# Fitting a helical minibinder to a DA1 protein-like protein

The site on this DA1 protein-like protein poses a problem of mixed chemistry. Nonpolar side chains lie among charged groups and exposed loop backbone, and a partner must cover the former while replacing the water it strips from the latter. Here that partner is a 67-residue helical minibinder.

Target: MVFKINGENWILQFVRPNSEELRRSDGVYTLGVTDDNIKTVSIAKGMSDYMTNKVLCHELVHCYSFSYDCHIDMPTEEIIADFMSLYGRDIIYLADDILHNVLEKRYG

Starting binder: MSDEEEQRILEALANNPNLSDEQLLSYWMRQNQIARRRAAGDEEAEEELEEFLEELEEALEEAEEEQ

Here is the predicted structure of the unmutated complex.
């Protein structure tokens, strides 16, 4: 699957959990990897939709950081990625819900 | 821990029907936490990685026994 961030095309692929694509630059195998050299996100197949969403959200933080040239140090970017994985959807939905109520009061 | 052993653990982790989403998320988050400490130069993180992988293997063995 191809998706775009800041004018750059990225590839999403699902691979077997023991695939070399799931090896991070520090040598550790994990459930998701973002490779900027080939603009590819690899995610372990076979997980639930819930876990797949968590892993994808984590990797998308890396994609955004690369595509917008954020230059965030690795420990800090990992904190952001985990935070967005855990809470990012909830934060966005809550903001949407709050603003929807604010707009209703303006017109209602 | 060898690459082969780590790959086997990862495959079992991703596809084990007896692990709940909460358990898998917890293990994945701990792995990520250890990784960022290693990147920050925390010398204890290498030992914690080994302990984590041992704990994960034990948890997966217990989950498989319940099948």
């Amino acid at each position: 699957m191809v998706f775009k961030i800041n004018g750059e095309n990225w590839i999403l692929q699902f691979v077997r959990p023991n695939s070399e694509e799931l090896r991070r630059s520090d040598g550790v195998y994990t459930l998701g990897v973002t490779d900027d050299n080939i603009k590819t996100v690899s995610i372990a197949k076979g997980m639930s939709d819930y876990m797949t969403n968590k892993v994808l959200c984590h990797e998308l933080v890396h994609c955004y950081s690369f595509s917008y040239d954020c230059h965030i140090d690795m420990p800090t970017e990992e904190i952001i990625a985990d935070f967005m994985s855990l809470y990012g959807r909830d934060i966005i939905y809550l903001a949407d819900d709050i603003l929807h109520n604010v707009l209703e009061k303006r017109y209602g | 821990m060898s690459d082969e052993e780590e790959q086997r653990i990862l495959e079992a982790l991703a596809n084990n029907p007896n692990l709940s989403d909460e358990q898998l998320l917890s293990y994945w988050m701990r792995q990520n936490q250890i990784a960022r400490r290693r990147a920050a130069g925390d010398e204890e993180a290498e030992e914690e990685l080994e302990e984590f992988l041992e704990e994960l293997e034990e948890a997966l063995e217990e989950a498989e026994e319940e099948q």

Every structure and binding effect described here is computed, not measured. All swaps are in the binder, and each mutant is built on the running best and compared with it.

## Q7K and L10M

Swapping in Q7K and L10M is predicted to strengthen binding. In the first helix, K7 gives up glutamine's hydrogen bonds to target N18 and Y29, but rests against both and forms a salt bridge with target E20. M10 keeps leucine's contacts with target Y29, T30 and L31 while losing P17 and L22. The new charge pair may help, though neither swap is tested alone. Both are carried forward.

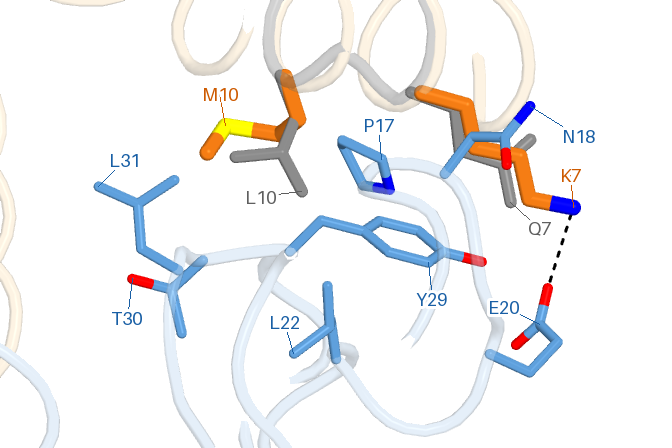
Q7K and L10M near target P17, N18, E20 and Y29, with old side chains gray, new ones orange and target residues blue. Here and below, any dashes link polar atoms that lie close in one sampled model; the discussion ignores those that don't recur across predictions.

## R36V

R36V is a probable impairment in the model. In the second helix, arginine lies along target E78 and I79 and pairs with D82. Valine touches P75 and E78 but loses I79 and the salt bridge, suggesting that this acidic patch rewards length and positive charge. R36 stays.

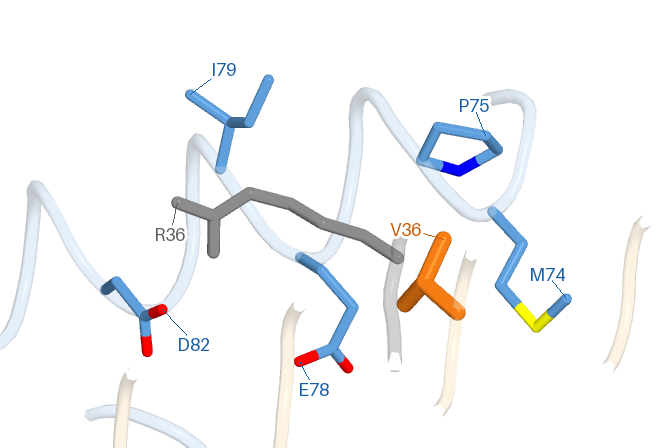
R36V with target P75, E78, I79 and D82.

## S26A

With S26A, predicted affinity roughly matches the running best. Neither side chain at this second-helix position makes lasting contact with the target, so the hydroxyl seems to matter little. The swap is not kept.

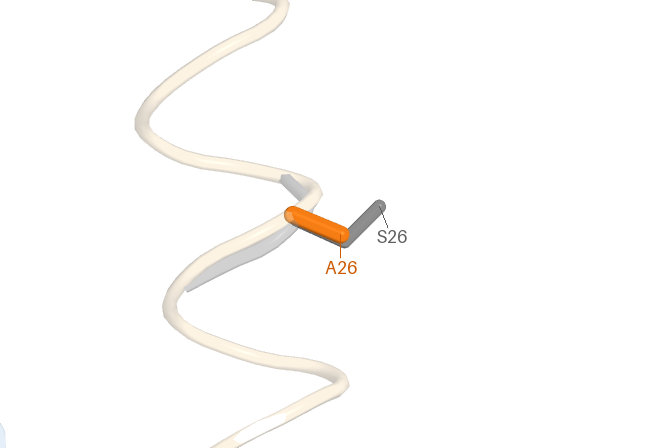
S26A, with no target residue close enough to draw.

## K7V

Against the running best, K7V likely loses on binding. Valine still meets target N18, but lacks lysine's contact with Y29 and salt bridge to E20. A short, branched side chain probably cannot span this loop, and K7 remains.

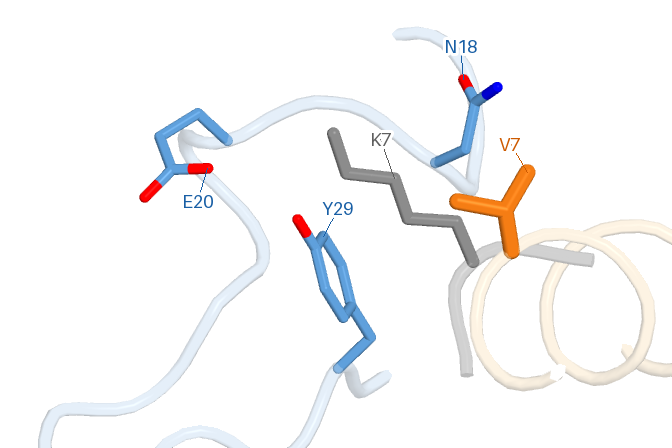
K7V with target N18, E20 and Y29.

## M10A

The computed effect of M10A leaves target engagement about the same. Alanine retains target Y29 but releases T30 and L31, and the bridge from binder K7 to target E20 also disappears. These contacts, apparently, are not essential. M10 stays.

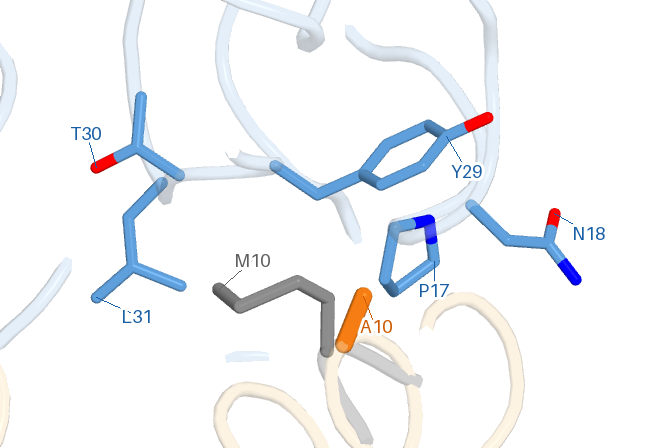
M10A with target Y29, T30 and L31.

## K7Y and L24I

Altered by K7Y and L24I, the binder is expected to loosen its grip. Y7 touches target N18 and makes a backbone hydrogen bond with it, but loses Y29 and E20. In the second helix, I24 keeps target M51 while leaving L31 and M47. Either swap could be responsible, and neither is kept.

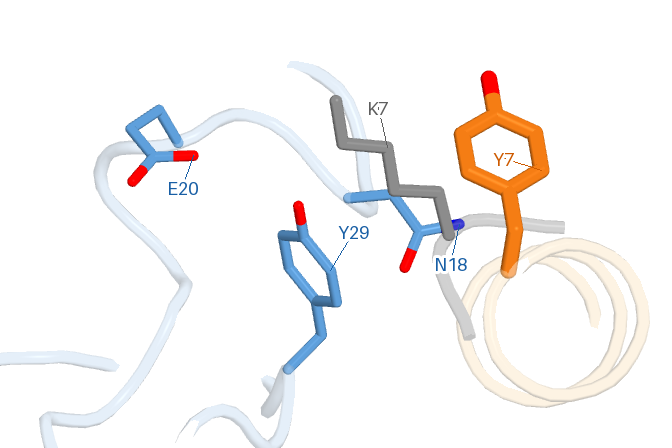
K7Y with target N18, E20 and Y29.

## L25G

Swapping in L25G should leave a far weaker binder, by prediction. Leucine nestles among target Y50, M51, K54 and L86, whereas glycine only grazes M51. The loss probably reflects an emptied hydrophobic contact, perhaps compounded by glycine's poor helix-forming tendency. L25 stays.

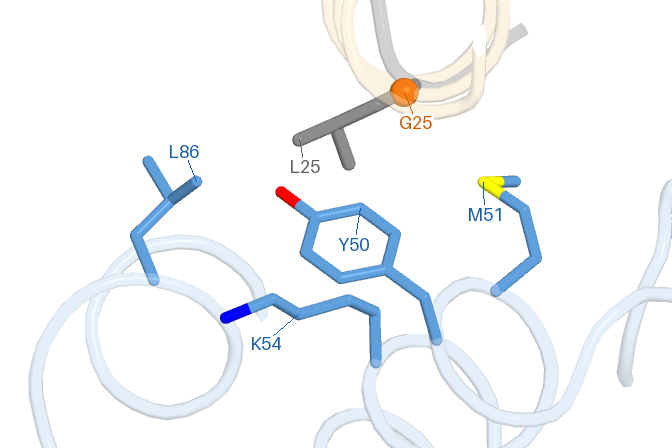
L25G with target Y50, M51, K54 and L86.

## L24V

L24V is a probable improvement in computed binding. Valine keeps target M51 and gives up L31 and M47, but new contacts appear elsewhere: binder A14 with target M47, binder N15 with target G46, and binder W28 with target M51. The smaller side chain may let its neighbors settle closer. This mutant becomes the running best.

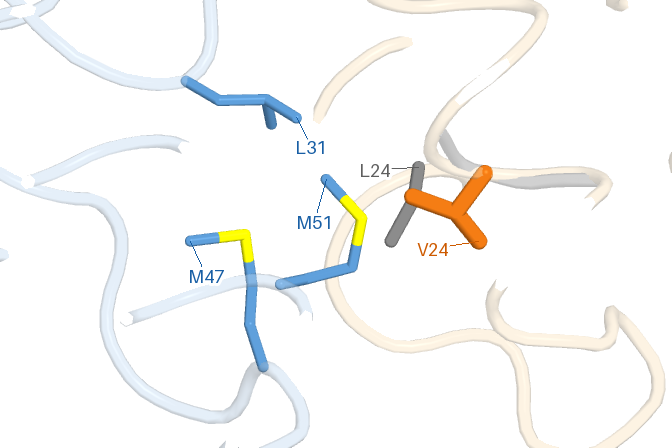
L24V with target L31, M47 and M51.

## M29A

With M29A, predicted affinity falls far below the running best. The second-helix methionine lies against target D82 and L86, while alanine merely brushes D82. A long, flexible nonpolar chain seems needed to cover this part of the target helix, and M29 is retained.

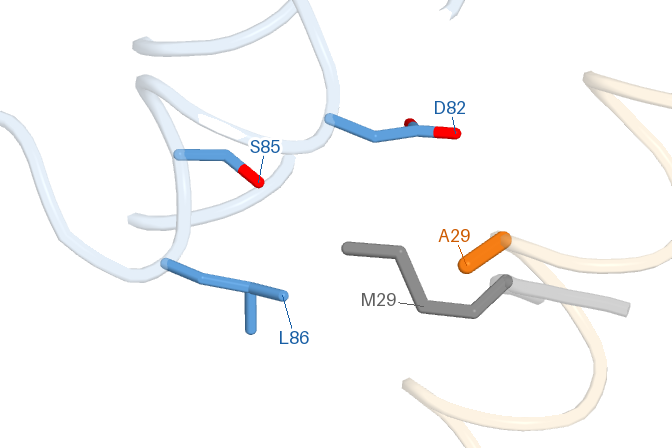
M29A with target D82, S85 and L86.

## Q33R

Against the running best, Q33R likely wins on binding. Neither residue holds a lasting target contact, so direct interactions do not explain the gain. Farther along the second helix, binder R38 gains a hydrogen bond to the backbone of target D26 and no longer crowds the like-charged target R24, which may contribute. R33 is carried forward.

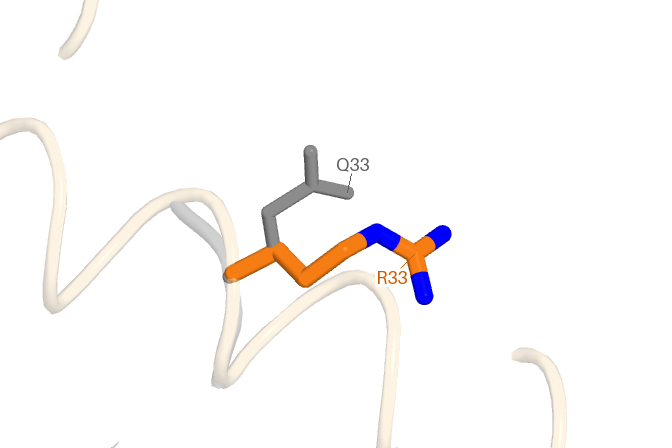
Q33R, with no target residue within drawing range.

## A35S and R36V

Together, A35S and R36V reduce predicted engagement. Alanine only skims target R24 and D26, and serine adds a hydrogen bond to R24. V36, however, forfeits target I79 and the D82 salt bridge. The new bond seemingly cannot offset that loss, and both swaps are dropped.

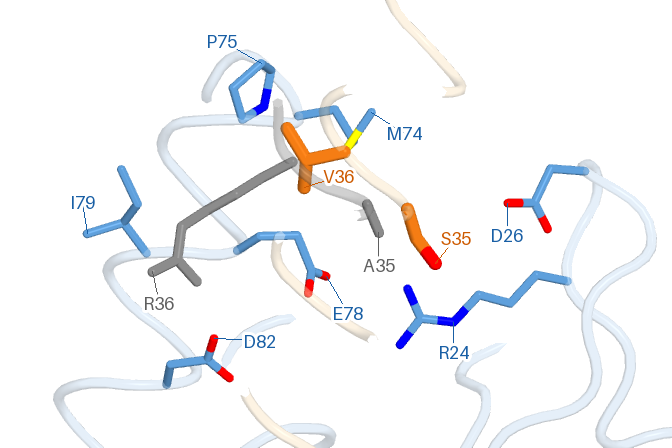
A35S and R36V with target R24, D26, I79 and D82.

## R36V and E66A

With R36V and E66A, the modelled grip loosens. Position 66, in the third helix, stays clear of the target as either residue. V36 again lacks target I79 and D82, the likelier cause given its earlier showing alone. The pair is discarded.

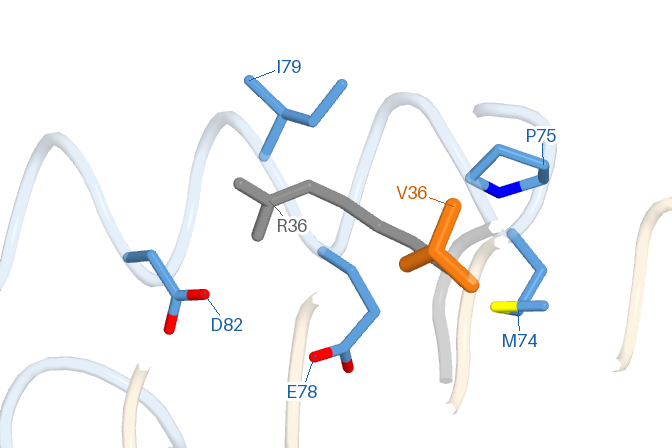
R36V beside target P75, E78, I79 and D82.

## N18Y

Swapping in N18Y is expected to weaken binding. This binder loop position has no persistent target contact before or after, so the cause is unclear. Binder D3 and E6 lose their packing against target Y29, and binder K7 its bridge to target E20, but the same shifts accompany unrelated swaps. The asparagine stays.

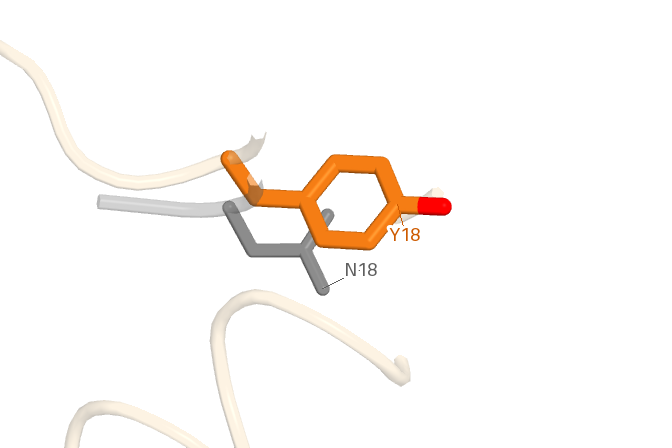
Binder N18Y, with no target residue near enough to show.

## R36V and E48Q

R36V with E48Q is a probable impairment in the model. Neutralizing position 48, in the third helix, neither makes nor breaks a target contact there. Valine's failure to reach target I79 and D82 plausibly accounts for the result. Neither swap is kept.

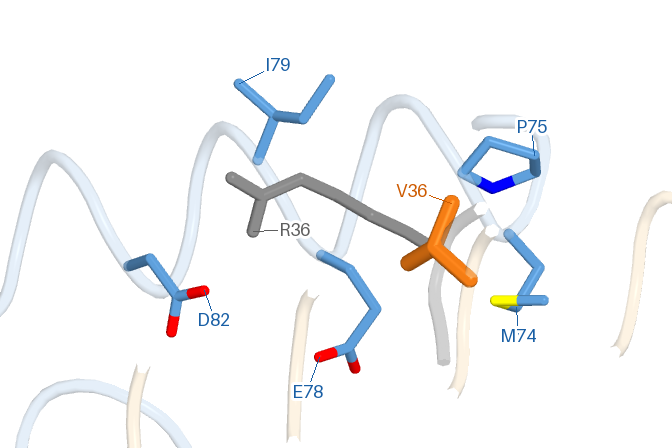
R36V near target M74, P75, E78, I79 and D82.

## D3N and R36V

With D3N and R36V, computed affinity drops far below the running best. Near the start of the first helix, D3 rests on target Y29, while N3 makes no lasting contact. V36 loses target I79 and D82 as before. The larger drop suggests that D3N adds a cost, though it is never tested alone. Both are rejected.

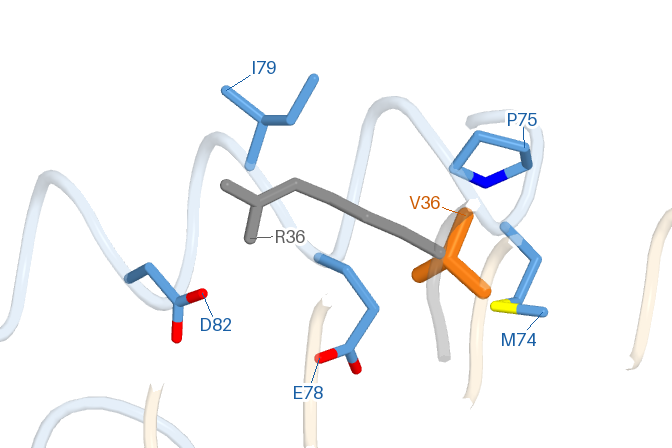
R36V alongside target E78, I79 and D82.

## V24K and L56H

Against the running best, V24K with L56H likely loses on binding by a wide margin. K24 still touches target M51 but brings a charge into nonpolar surroundings. Position 56 is away from the target in the third helix, where histidine might disturb the binder's own fold. The effects cannot be separated, and neither swap survives.

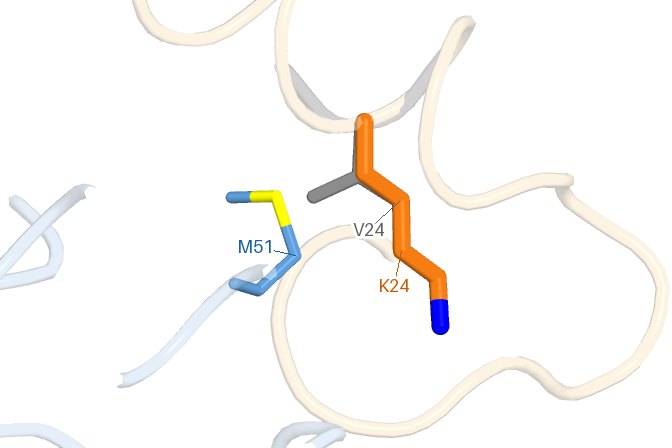
V24K with target M51.

## K7Y and E11D

K7Y and E11D together sharply reduce predicted engagement. Y7 again holds target N18 while losing Y29 and E20. One helical turn along, E11 lies against target P17, but the shorter D11 only glances off P17 and N18. Both may weaken the hold on this loop, in unknown shares. Neither is adopted.

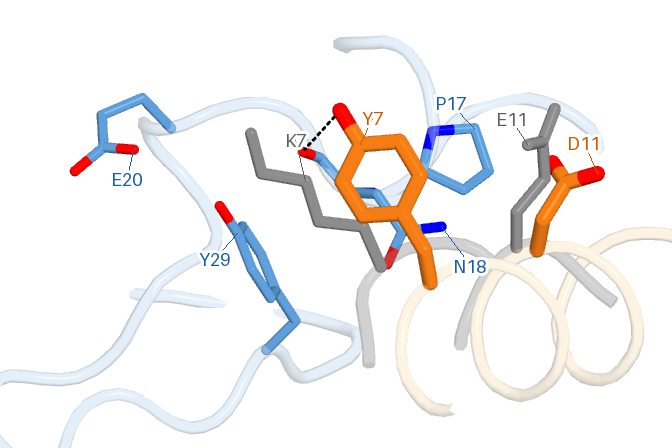
K7Y and E11D with target P17, N18, E20 and Y29.

## The final design

The best design carries Q7K, L10M, L24V and Q33R. It is predicted to bind far better than the start, with a confidently modelled interface.

Final binder: MSDEEEKRIMEALANNPNLSDEQVLSYWMRQNRIARRRAAGDEEAEEELEEFLEELEEALEEAEEEQ

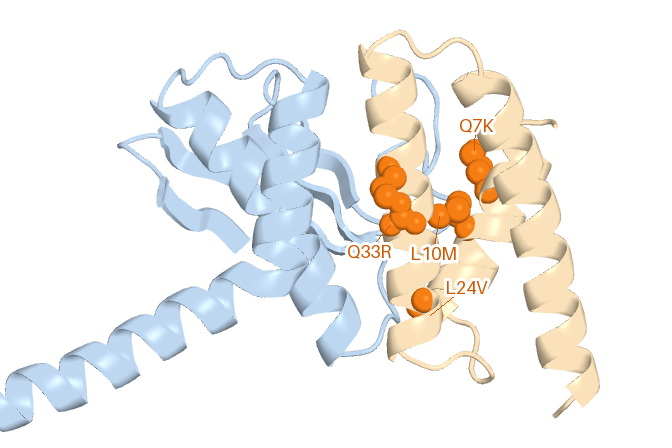
The final complex, with the target pale blue, the binder pale orange and the changed side chains as orange spheres.

## What this target wants

The predictions favor a nonpolar center on the binder's second helix. L25 supplies bulk against target Y50, M51, K54 and L86, and M29 reaches target D82 and L86. Beside them, position 24 does better with valine than with leucine. Binder W28 lies against target L31, K54, V55 and H58, although no mutant tests it.

Around that center, they favor long, positive side chains facing acids: binder R36 at target D82, and binder K7 stretching past target Y29 to E20. Arginine is also preferred at binder position 33, for uncertain reasons, while positions 10 and 26 tolerate alanine.

The clearest things to avoid are stripping side chains from binder positions 25 and 29, putting valine at 7 or 36, and placing tyrosine at 18. Lysine at 24, tyrosine at 7, asparagine at 3 and aspartate at 11 are also suspect, but each appears only alongside another swap.